A phenylalanine at the end of a helix is the landmark of this site on a DUF1904 domain-containing protein. Around it lie a histidine on another helix, several glutamates and loops containing glycine and proline. The binder is an antibody Fv, with chains VH and VL.

Target sequence: MPHIVFRGITTEQLKHISKPLVEELAEICECGTDNFTLELPSSTFVFNGEEIEAFPLIEVKWFERGQEIRNRFAKAITTYVMDFGLPEVEVVFTVFTESAYYINGKHCAS

Starting antibody: VH: QVQLQQSGTELVMPGASVKMSCKASGYNILRYTIHWVKQRPGQGLEWIGSIFPKNGRISHNEKFKGKATLTVDESSSTAYMQLSSLTSEDSAVYFCSRQDRTTTLLDYWGQGTSVTVSS VL: DIVLTQSPAILSVSPGERVSFSCRASQNIDSLLHWYQQRTNESPRLIIKYASELESGIPSRFSGSGSGTDFTLSINSVESEDIADYYCQQSPKLPYTFGGGTKLELK

In silico complex, binder last:
């Protein structure tokens, strides 16, 4: 159920890497590729009172799988994004709580 | 107005080194990657490499590893490329270009520096 | 490395004619292909981005099409100021690579 939010790249770039990246991430997690959601929201970056250019900022929202898997996830995302020639990539992780995640009105903790 | 101003024409001897400059104005040089591109007469454009001034990260085309050295002087807003062990194959026009931070497009170009390696 | 092959090497046309430039990629690059114009003694100038998007300030007689491996730049009605070399460039993967170029000249 990883939900990956990309900022600071283009739709064309995300579409280009989406299949190979998800295939690699699914292997790392030992799960199906249908467990992944990729999102590219419209965003405005602001610093010191001014709009600034976006930069690659990727947020992985998931159920925790430990530091080793997290490192491999972050490395894979970073590699694919940097291959476009982007000079900096930030990857952050946000962990879901099972009792706070609902599908059709039912939470994931039984 | 974004401008990239490159240093002037170089006539150099084989085996020597040359260092050319690319002075940025109209924007914060720290925030954008500078790319270097080679163009030989009768041949197309060839990507040499890039440097991100904020953190010094360098990417090279493998073909130019050891040939081209990329640096930046933050205080003068100037990027540099040094070519070593010059041969006639290095006779070319060399461009610097600024890369857009998200699209990766090379949207601003310097006027080029011509290097001629004499026999 | 991704190889871009441009054809033909030279296009000779009369003013007002429609012309097309071909660029073929050695592997799928989706729409991550860009076109540059370079007039004699000038630096390259971006004209088409993402295969089909016209760069700001470029005349509407220029257009681009294609996806995957086959790409086309077109000029609907050539003007004398369009005489230049034209290059395609791919951006999905380092090292960036350019096509060999197509020279546009007047008859």
């Amino acid at each position: 159920m990883p939900h990956i939010v990309f900022r600071g790249i283009t739709t064309e770039q995300l579409k280009h890497i989406s299949k190979p990246l998800v295939e690699e991430l699914a292997e790392i997690c030992e799960c199906g590729t249908d467990n992944f959601t990729l999102e590219l929201p419209s965003s405005t970056f602001v610093f010191n009172g001014e709009e600034i250019e976006a930069f690659p900022l990727i947020e992985v929202k998931w159920f925790e799988r430990g530091q080793e898997i997290r490192n491999r996830f972050a490395k894979a995302i970073t590699t694919y994004v940097m291959d476009f020639g982007l000079p900096e990539v930030e990857v952050v992780f946000t962990v879901f709580t099972e009792s706070a995640y609902y599908i059709n009105g039912k939470h994931c903790a039984s | 107005q974004v401008q990239l101003q490159q240093s002037g024409t170089e006539l150099v001897m084989p085996g020597a080194s040359v260092k050319m400059s690319c002075k940025a104005s109209g924007y914060n040089i720290l925030r954008y990657t500078i790319h270097w591109v080679k163009q030989r007469p009768g041949q197309g454009l060839e990507w040499i490499g890039s440097i991100f001034p904020k953190n010094g990260r360098i990417s090279h085309n493998e073909k130019f590893k050891g040939k081209a050295t990329l640096t930046v002087d933050e205080s003068s807003s100037t990027a540099y490329m040094q070519l070593s062990s010059l041969t006639s194959e290095d006779s070319a026009v060399y461009f610097c270009s600024r890369q857009d931070r998200t699209t990766t497009l090379l949207d601003y170009w310097g006027q080029g520096t011509s290097v001629t390696v004499s026999s | 490395d991704i190889v871009l092959t441009q054809s033909p090497a030279i296009l000779s046309v009369s003013p007002g004619e429609r012309v097309s430039f071909s660029c073929r990629a050695s592997q799928n690059i989706d729409s991550l292909l860009h076109w540059y114009q370079q007039r004699t003694n000038e630096s390259p100038r971006l004209i088409i981005k993402y295969a089909s998007e016209l760069e700001s300030g470029i005349p509407s007689r220029f257009s681009g099409s294609g996806s995957g491996t086959d790409f086309t730049l077109s000029i609907n009605s050539v003007e004398s100021e369009d005489i230049a070399d034209y290059y395609c460039q791919q951006s999905p993967k380092l090292p960036y690579t350019f096509g060999g170029g197509t020279k546009l000249e007047l008859k």

All structures, and every verdict on whether a substitution helps, harms or leaves binding alone, come from computation rather than measurement. Numbering runs sequentially along each chain, and binder residues are marked VH or VL. Each trial is compared with the parent, the best design so far.

## Trial 1: VL Pro92

With leucine in place of VL Pro92, predicted binding is sharply reduced. This CDR-L3 proline rests against target His16, whereas the leucine variant cannot be placed on the target with confidence. A longer, branched side chain may need more room than the histidine leaves.

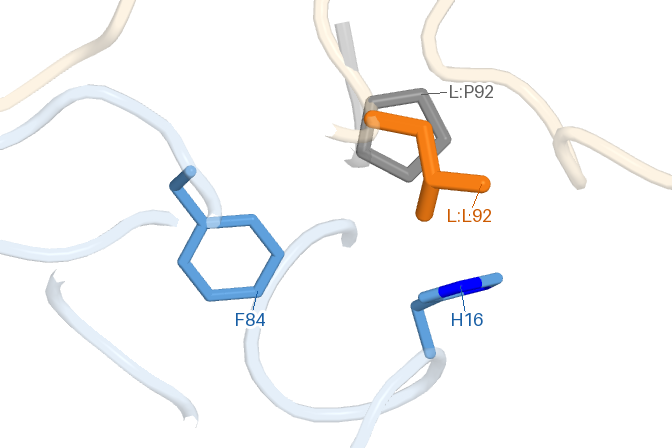
Leucine in place of VL Pro92 near target His16 and Phe84, with the old side chain gray, the new one orange and target residues blue. Dashes in these pictures mark polar contacts in a single prediction; a bond that most other predictions lack is treated as absent in the text.

## Trial 2: VH Thr33

Arginine in place of VH Thr33 gives much lower predicted affinity. The threonine, in CDR-H1, only grazes target Pro87, and the variant yields no reliable complex. A residue that makes little contact may still occupy a space unsuited to a long, charged side chain.

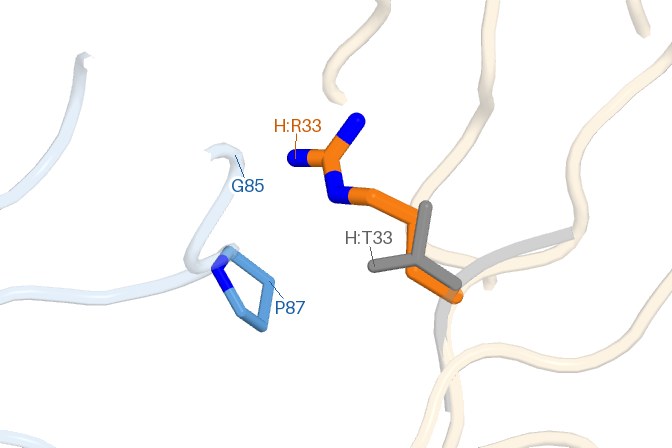
Arginine in place of VH Thr33, with target Gly85 and Pro87.

## Trial 3: VH Tyr32

Aspartate in place of VH Tyr32 reduces predicted binding. The CDR-H1 tyrosine lies against target Glu53 and hydrogen-bonds to it. The variant's position is uncertain, but removing the ring and bringing a negative charge toward a glutamate are both plausible costs.

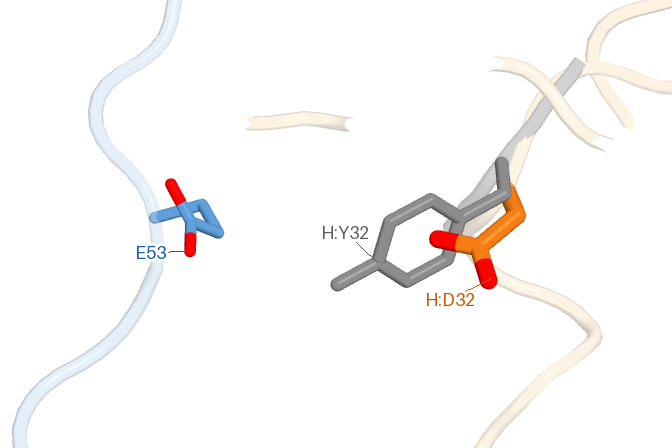
Aspartate in place of VH Tyr32, with target Glu53.

## Trial 4: VH Phe52

Predicted affinity is far lower with leucine in place of VH Phe52. In CDR-H2, the phenylalanine covers target Pro87 and Glu88; with leucine, no dependable binding mode emerges. Aromatic faces stack well on proline, so hydrophobicity alone is probably not enough here.

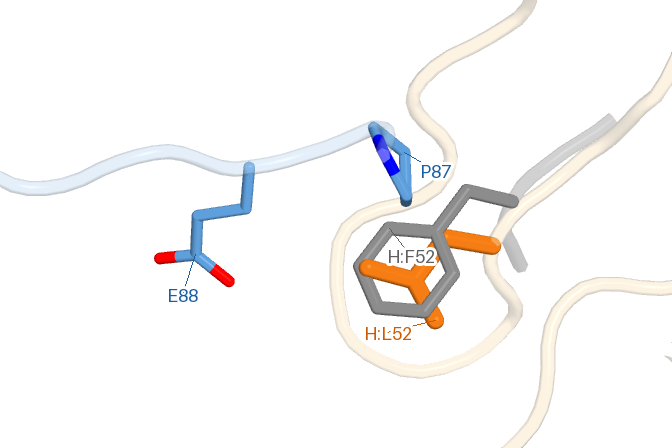
Leucine in place of VH Phe52, with target Pro87 and Glu88.

## Trial 5: VH Thr103

Lysine in place of VH Thr103 lowers predicted affinity. This CDR-H3 threonine sits against target Thr10, and the lysine variant has no well-defined placement. Its length or its charge may be hard to accommodate so close to the target loop.

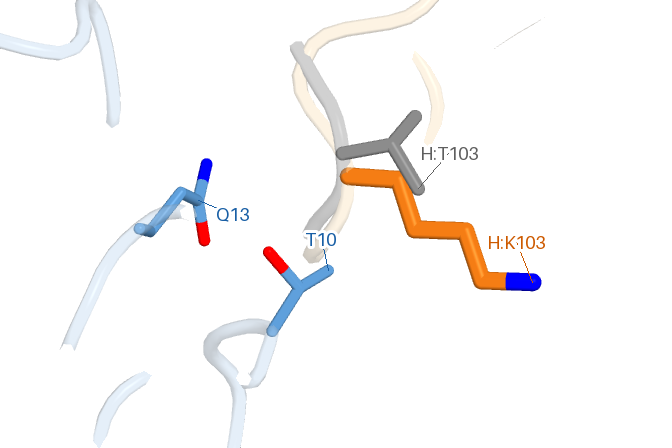
Lysine in place of VH Thr103, with target Thr10 and Gln13.

## Trial 6: VL Leu94

When tyrosine stands in place of VL Leu94, predicted binding is reduced. The CDR-L3 leucine contacts target Gly85, and its backbone hydrogen-bonds to that of target Asp83. The variant's geometry is unresolved, though a bulky ring could disturb such a close approach of two backbones.

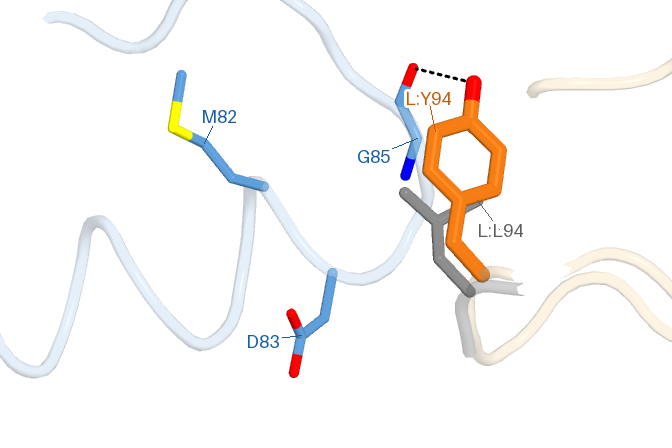
Tyrosine in place of VL Leu94, with target Met82, Asp83 and Gly85.

## Trial 7: VL Leu32

Tyrosine in place of VL Leu32 brings a large drop in predicted affinity. From CDR-L1, the leucine nestles against the helix bearing target Glu12, Gln13 and His16. No trustworthy complex is obtained with tyrosine, whose long, rigid ring probably overfills the space.

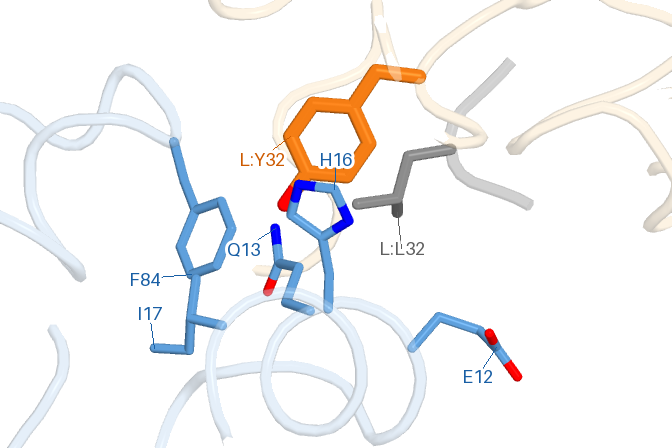
Tyrosine in place of VL Leu32, with target Glu12, Gln13, His16 and Phe84.

## Trial 8: VL Ser31

With asparagine in place of VL Ser31, predicted binding is essentially unchanged. Either residue just brushes target Glu12 from CDR-L1, although neighboring VL Leu32 loses its contact with target Gln13. This peripheral position seems to tolerate a modest polar change, and the parent keeps serine.

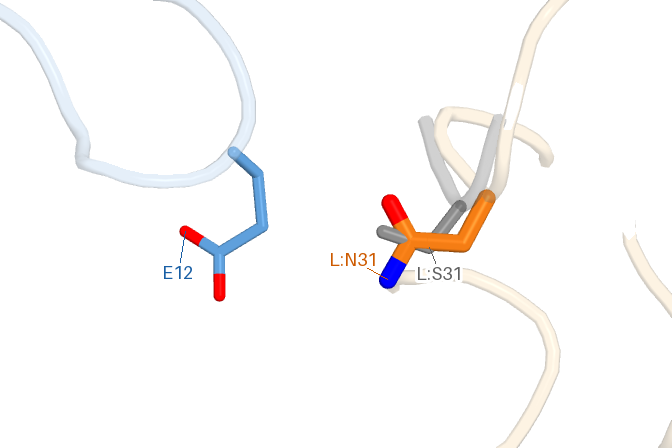
Asparagine in place of VL Ser31, with target Glu12.

## Trial 9: VH Tyr32

Tryptophan in place of VH Tyr32 leaves predicted affinity about level. The new ring still lies against target Glu53, but the hydrogen bond is gone. Set beside the aspartate result, this suggests that aromatic contact matters more than that bond. Tyrosine stays.

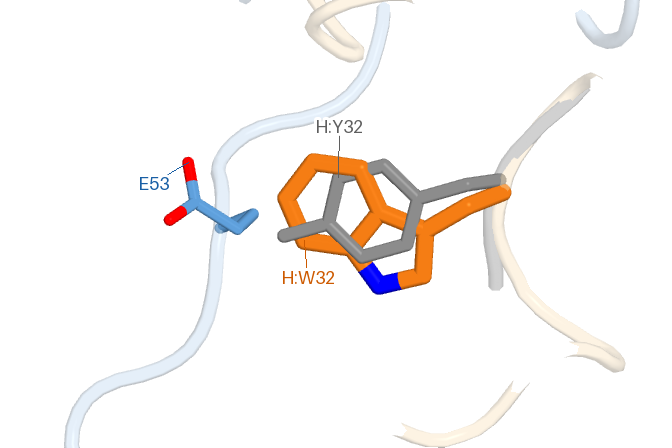
Tryptophan in place of VH Tyr32, with target Glu53.

## Trial 10: VL Leu94

Predicted binding is greatly reduced by alanine in place of VL Leu94. The variant cannot be positioned reliably, even though alanine could in principle make the same backbone bond to target Asp83. Since tyrosine also does worse, a medium-sized aliphatic side chain seems to fit best over target Gly85.

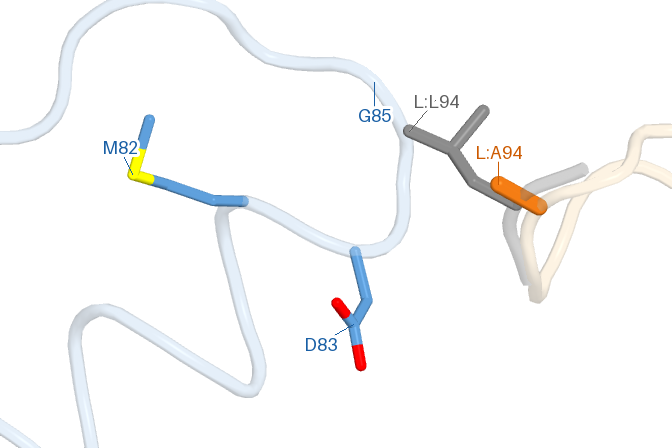
Alanine in place of VL Leu94, with target Met82, Asp83 and Gly85.

## Trial 11: VH Arg57

Glutamine in place of VH Arg57 gives lower predicted affinity. The CDR-H2 arginine leans on target Met82, a packing contact with no salt bridge. The glutamine variant's placement is in doubt, but its polar amide may be a poorer partner for methionine.

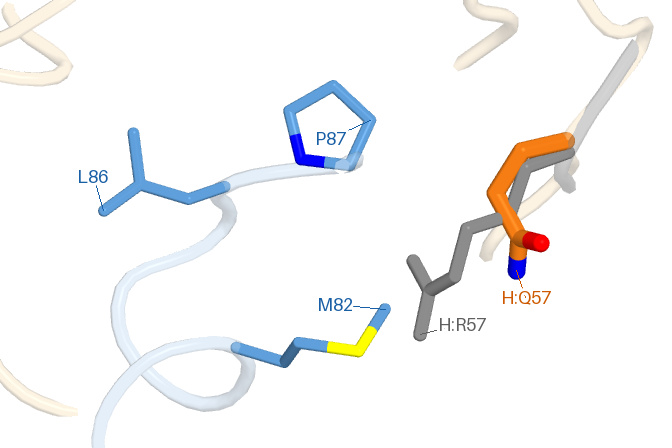
Glutamine in place of VH Arg57, with target Met82, Leu86 and Pro87.

## Trial 12: VH Arg57

Histidine in place of VH Arg57 improves predicted binding. It keeps the contact with target Met82 and adds one with Pro87, while VH Lys54 stops packing against target Glu88. A compact aromatic ring plausibly suits these nonpolar residues better than either arginine or glutamine. This design becomes the parent.

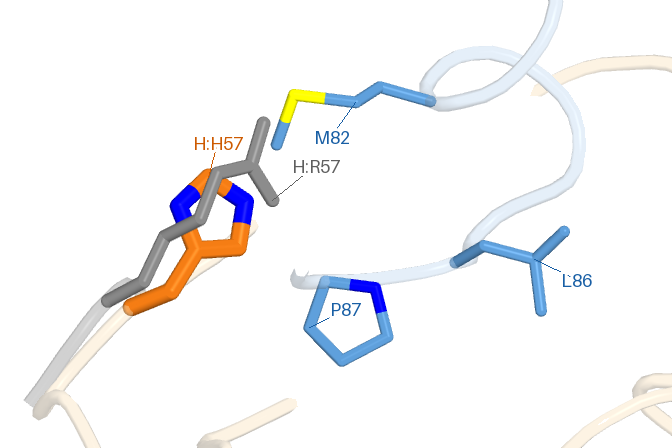
Histidine in place of VH Arg57, with target Met82, Leu86 and Pro87.

## Trial 13: VH Thr103

With aspartate in place of VH Thr103, predicted affinity is lower. Packing against target Thr10 gives way to glancing contact with Thr10 and Gln13, and VH Thr104 loses touch with target Leu86. VL Glu53 is no longer close to target Glu12, but easing that like-charge pairing does not compensate. Both charges have now fared poorly here, perhaps because shielding them from water is costly.

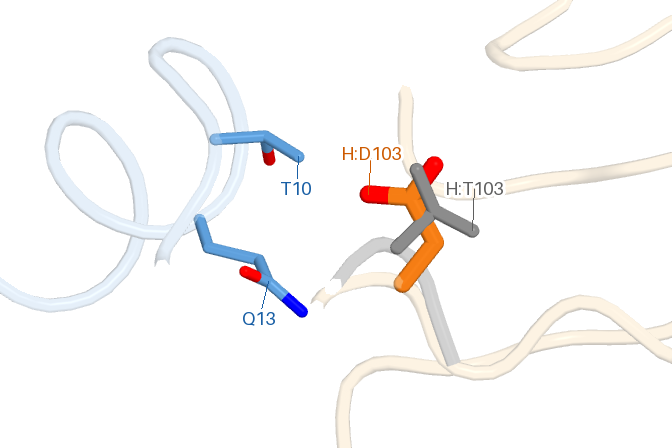
Aspartate in place of VH Thr103, with target Thr10 and Gln13.

## Trial 14: VH Thr103

Serine in place of VH Thr103 leaves predicted binding virtually unchanged. The contact with target Thr10 is traded for a backbone hydrogen bond with target Gln13. Threonine's methyl group thus looks dispensable, provided the residue stays small and neutral. The parent retains threonine.

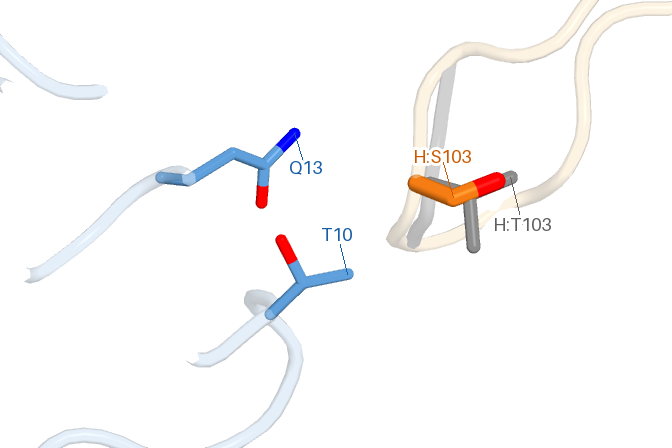
Serine in place of VH Thr103, with target Thr10 and Gln13.

## Trial 15: VL Pro92

Predicted affinity is higher with alanine in place of VL Pro92. Alanine still meets target His16, and VL Leu32 now reaches target Phe84. Given the result with leucine at position 92, a small residue probably lets the light-chain loops settle closer, though release of proline's backbone constraint may also help. Alanine joins VH His57 in the parent.

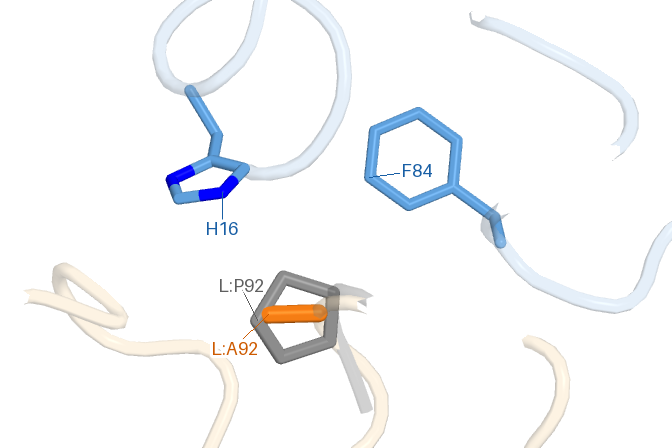
Alanine in place of VL Pro92, with target His16 and Phe84.

## Trial 16: VL Asp30

Lysine in place of VL Asp30 reduces predicted binding. The CDR-L1 aspartate touches target His16 and hydrogen-bonds to it. Lysine lies against target Lys15 and His16 without that bond, and the like-charge pairing of VL Glu53 with target Glu12 disappears. The likely costs are the missing acceptor and a positive charge beside another lysine.

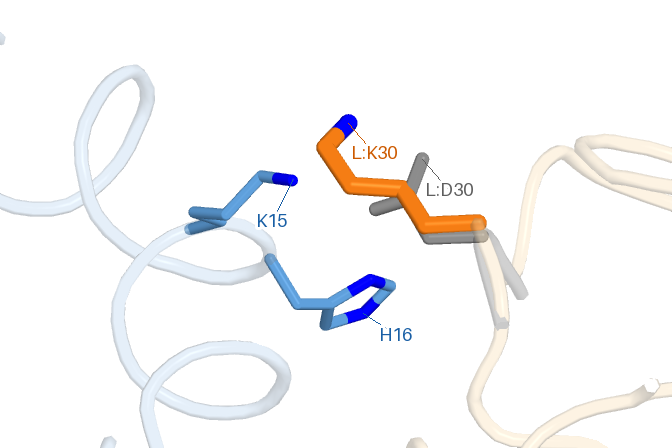
Lysine in place of VL Asp30, with target Lys15 and His16.

## Trial 17: VH Arg101

Tyrosine in place of VH Arg101 results in lower predicted affinity. Where the CDR-H3 arginine contacts target Glu53, tyrosine spreads across Glu53, Ala54, Phe55, Pro56 and Pro87. VH Gln99 gains a hydrogen bond to the backbone of target Gly85. VH Thr102 gives up its backbone bond with target Gln13 and its packing on Ala54, instead touching Ile9 and bonding to the Ala54 backbone.

The broader contact does not explain the decline. Losing a positive charge near target Glu53 and Glu88 may outweigh it.

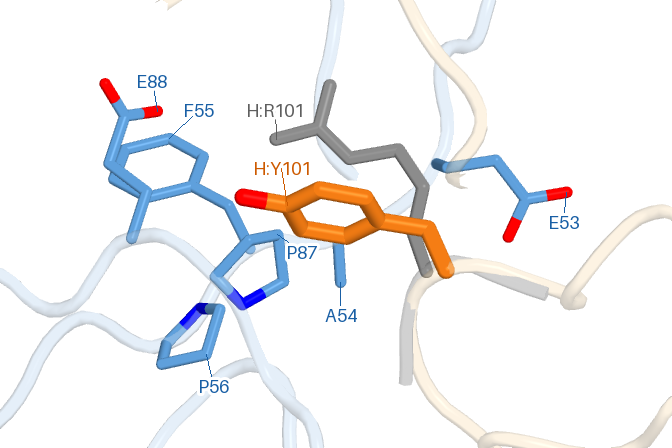
Tyrosine in place of VH Arg101, with target Glu53, Ala54, Phe55, Pro56, Pro87 and Glu88.

## Trial 18: VH Thr104

With tryptophan in place of VH Thr104, predicted binding is improved. The CDR-H3 threonine contacts target Phe84 and Leu86. Tryptophan instead lies against Pro56, Leu86 and Pro87 and hydrogen-bonds to the backbone of target Gly8. Its indole seems well matched to a nonpolar patch with a backbone acceptor at its edge.

The surroundings shift too. VH Arg31 forms a salt bridge with target Glu53, and VH Asp100 is no longer near that like charge. VH Gln99 and VH Arg101 bond to the backbones of target Gly85 and Ala54, respectively, while VH Thr102 loses its contacts with target Gly8 and Gln13. Some of the gain may come from this rearrangement. The substitution is kept.

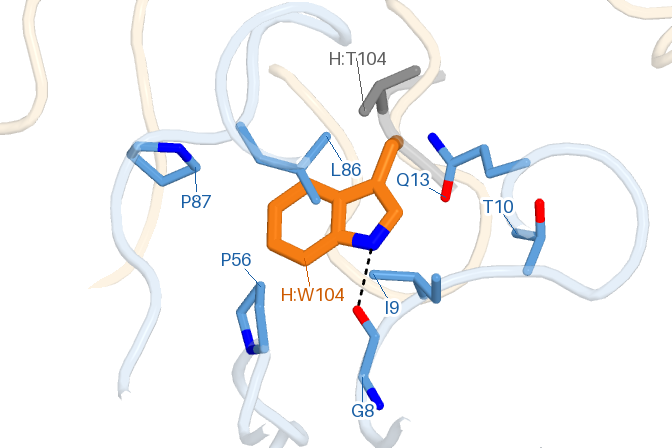
Tryptophan in place of VH Thr104, with target Gly8, Pro56, Leu86 and Pro87.

## What the target wants

The best design carries VH His57, VH Trp104 and VL Ala92. Its predicted affinity is far higher than that of the starting antibody, and its interface is modelled with confidence.

Final antibody: VH: QVQLQQSGTELVMPGASVKMSCKASGYNILRYTIHWVKQRPGQGLEWIGSIFPKNGHISHNEKFKGKATLTVDESSSTAYMQLSSLTSEDSAVYFCSRQDRTTWLLDYWGQGTSVTVSS VL: DIVLTQSPAILSVSPGERVSFSCRASQNIDSLLHWYQQRTNESPRLIIKYASELESGIPSRFSGSGSGTDFTLSINSVESEDIADYYCQQSAKLPYTFGGGTKLELK

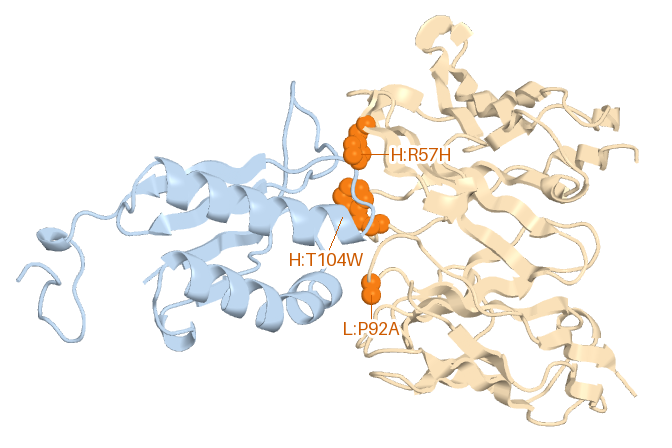
The final complex, with the target pale blue, the binder pale orange and side chains that differ from the start as orange spheres.

The predictions favor aromatic rings around target Pro87: VH Phe52, VH His57 reaching to Met82, and VH Trp104 extending to Pro56 and Leu86. Target Glu53 suits an aromatic residue at VH position 32. Positive charges accompany the acidic loops, with VH Arg31 pairing with target Glu53, and VH Lys54 and VH Arg101 with target Glu88.

On the light-chain side, the predictions favor a close fit. Target His16 is best met by the acceptor VL Asp30, the small VL Ala92 and the aliphatic VL Leu32. VL Leu94 and VL Tyr96, the latter untested by substitution, hold the stretch from target Asp83 to Gly85 through packing and backbone hydrogen bonds.

The models argue against extra bulk at VL positions 32 and 92, a much larger or smaller residue at VL 94, and arginine at VH 33. They also disfavor charge at VH 103, where threonine or serine serves, aspartate facing target Glu53 from VH 32, and lysine at VL 30 beside target Lys15.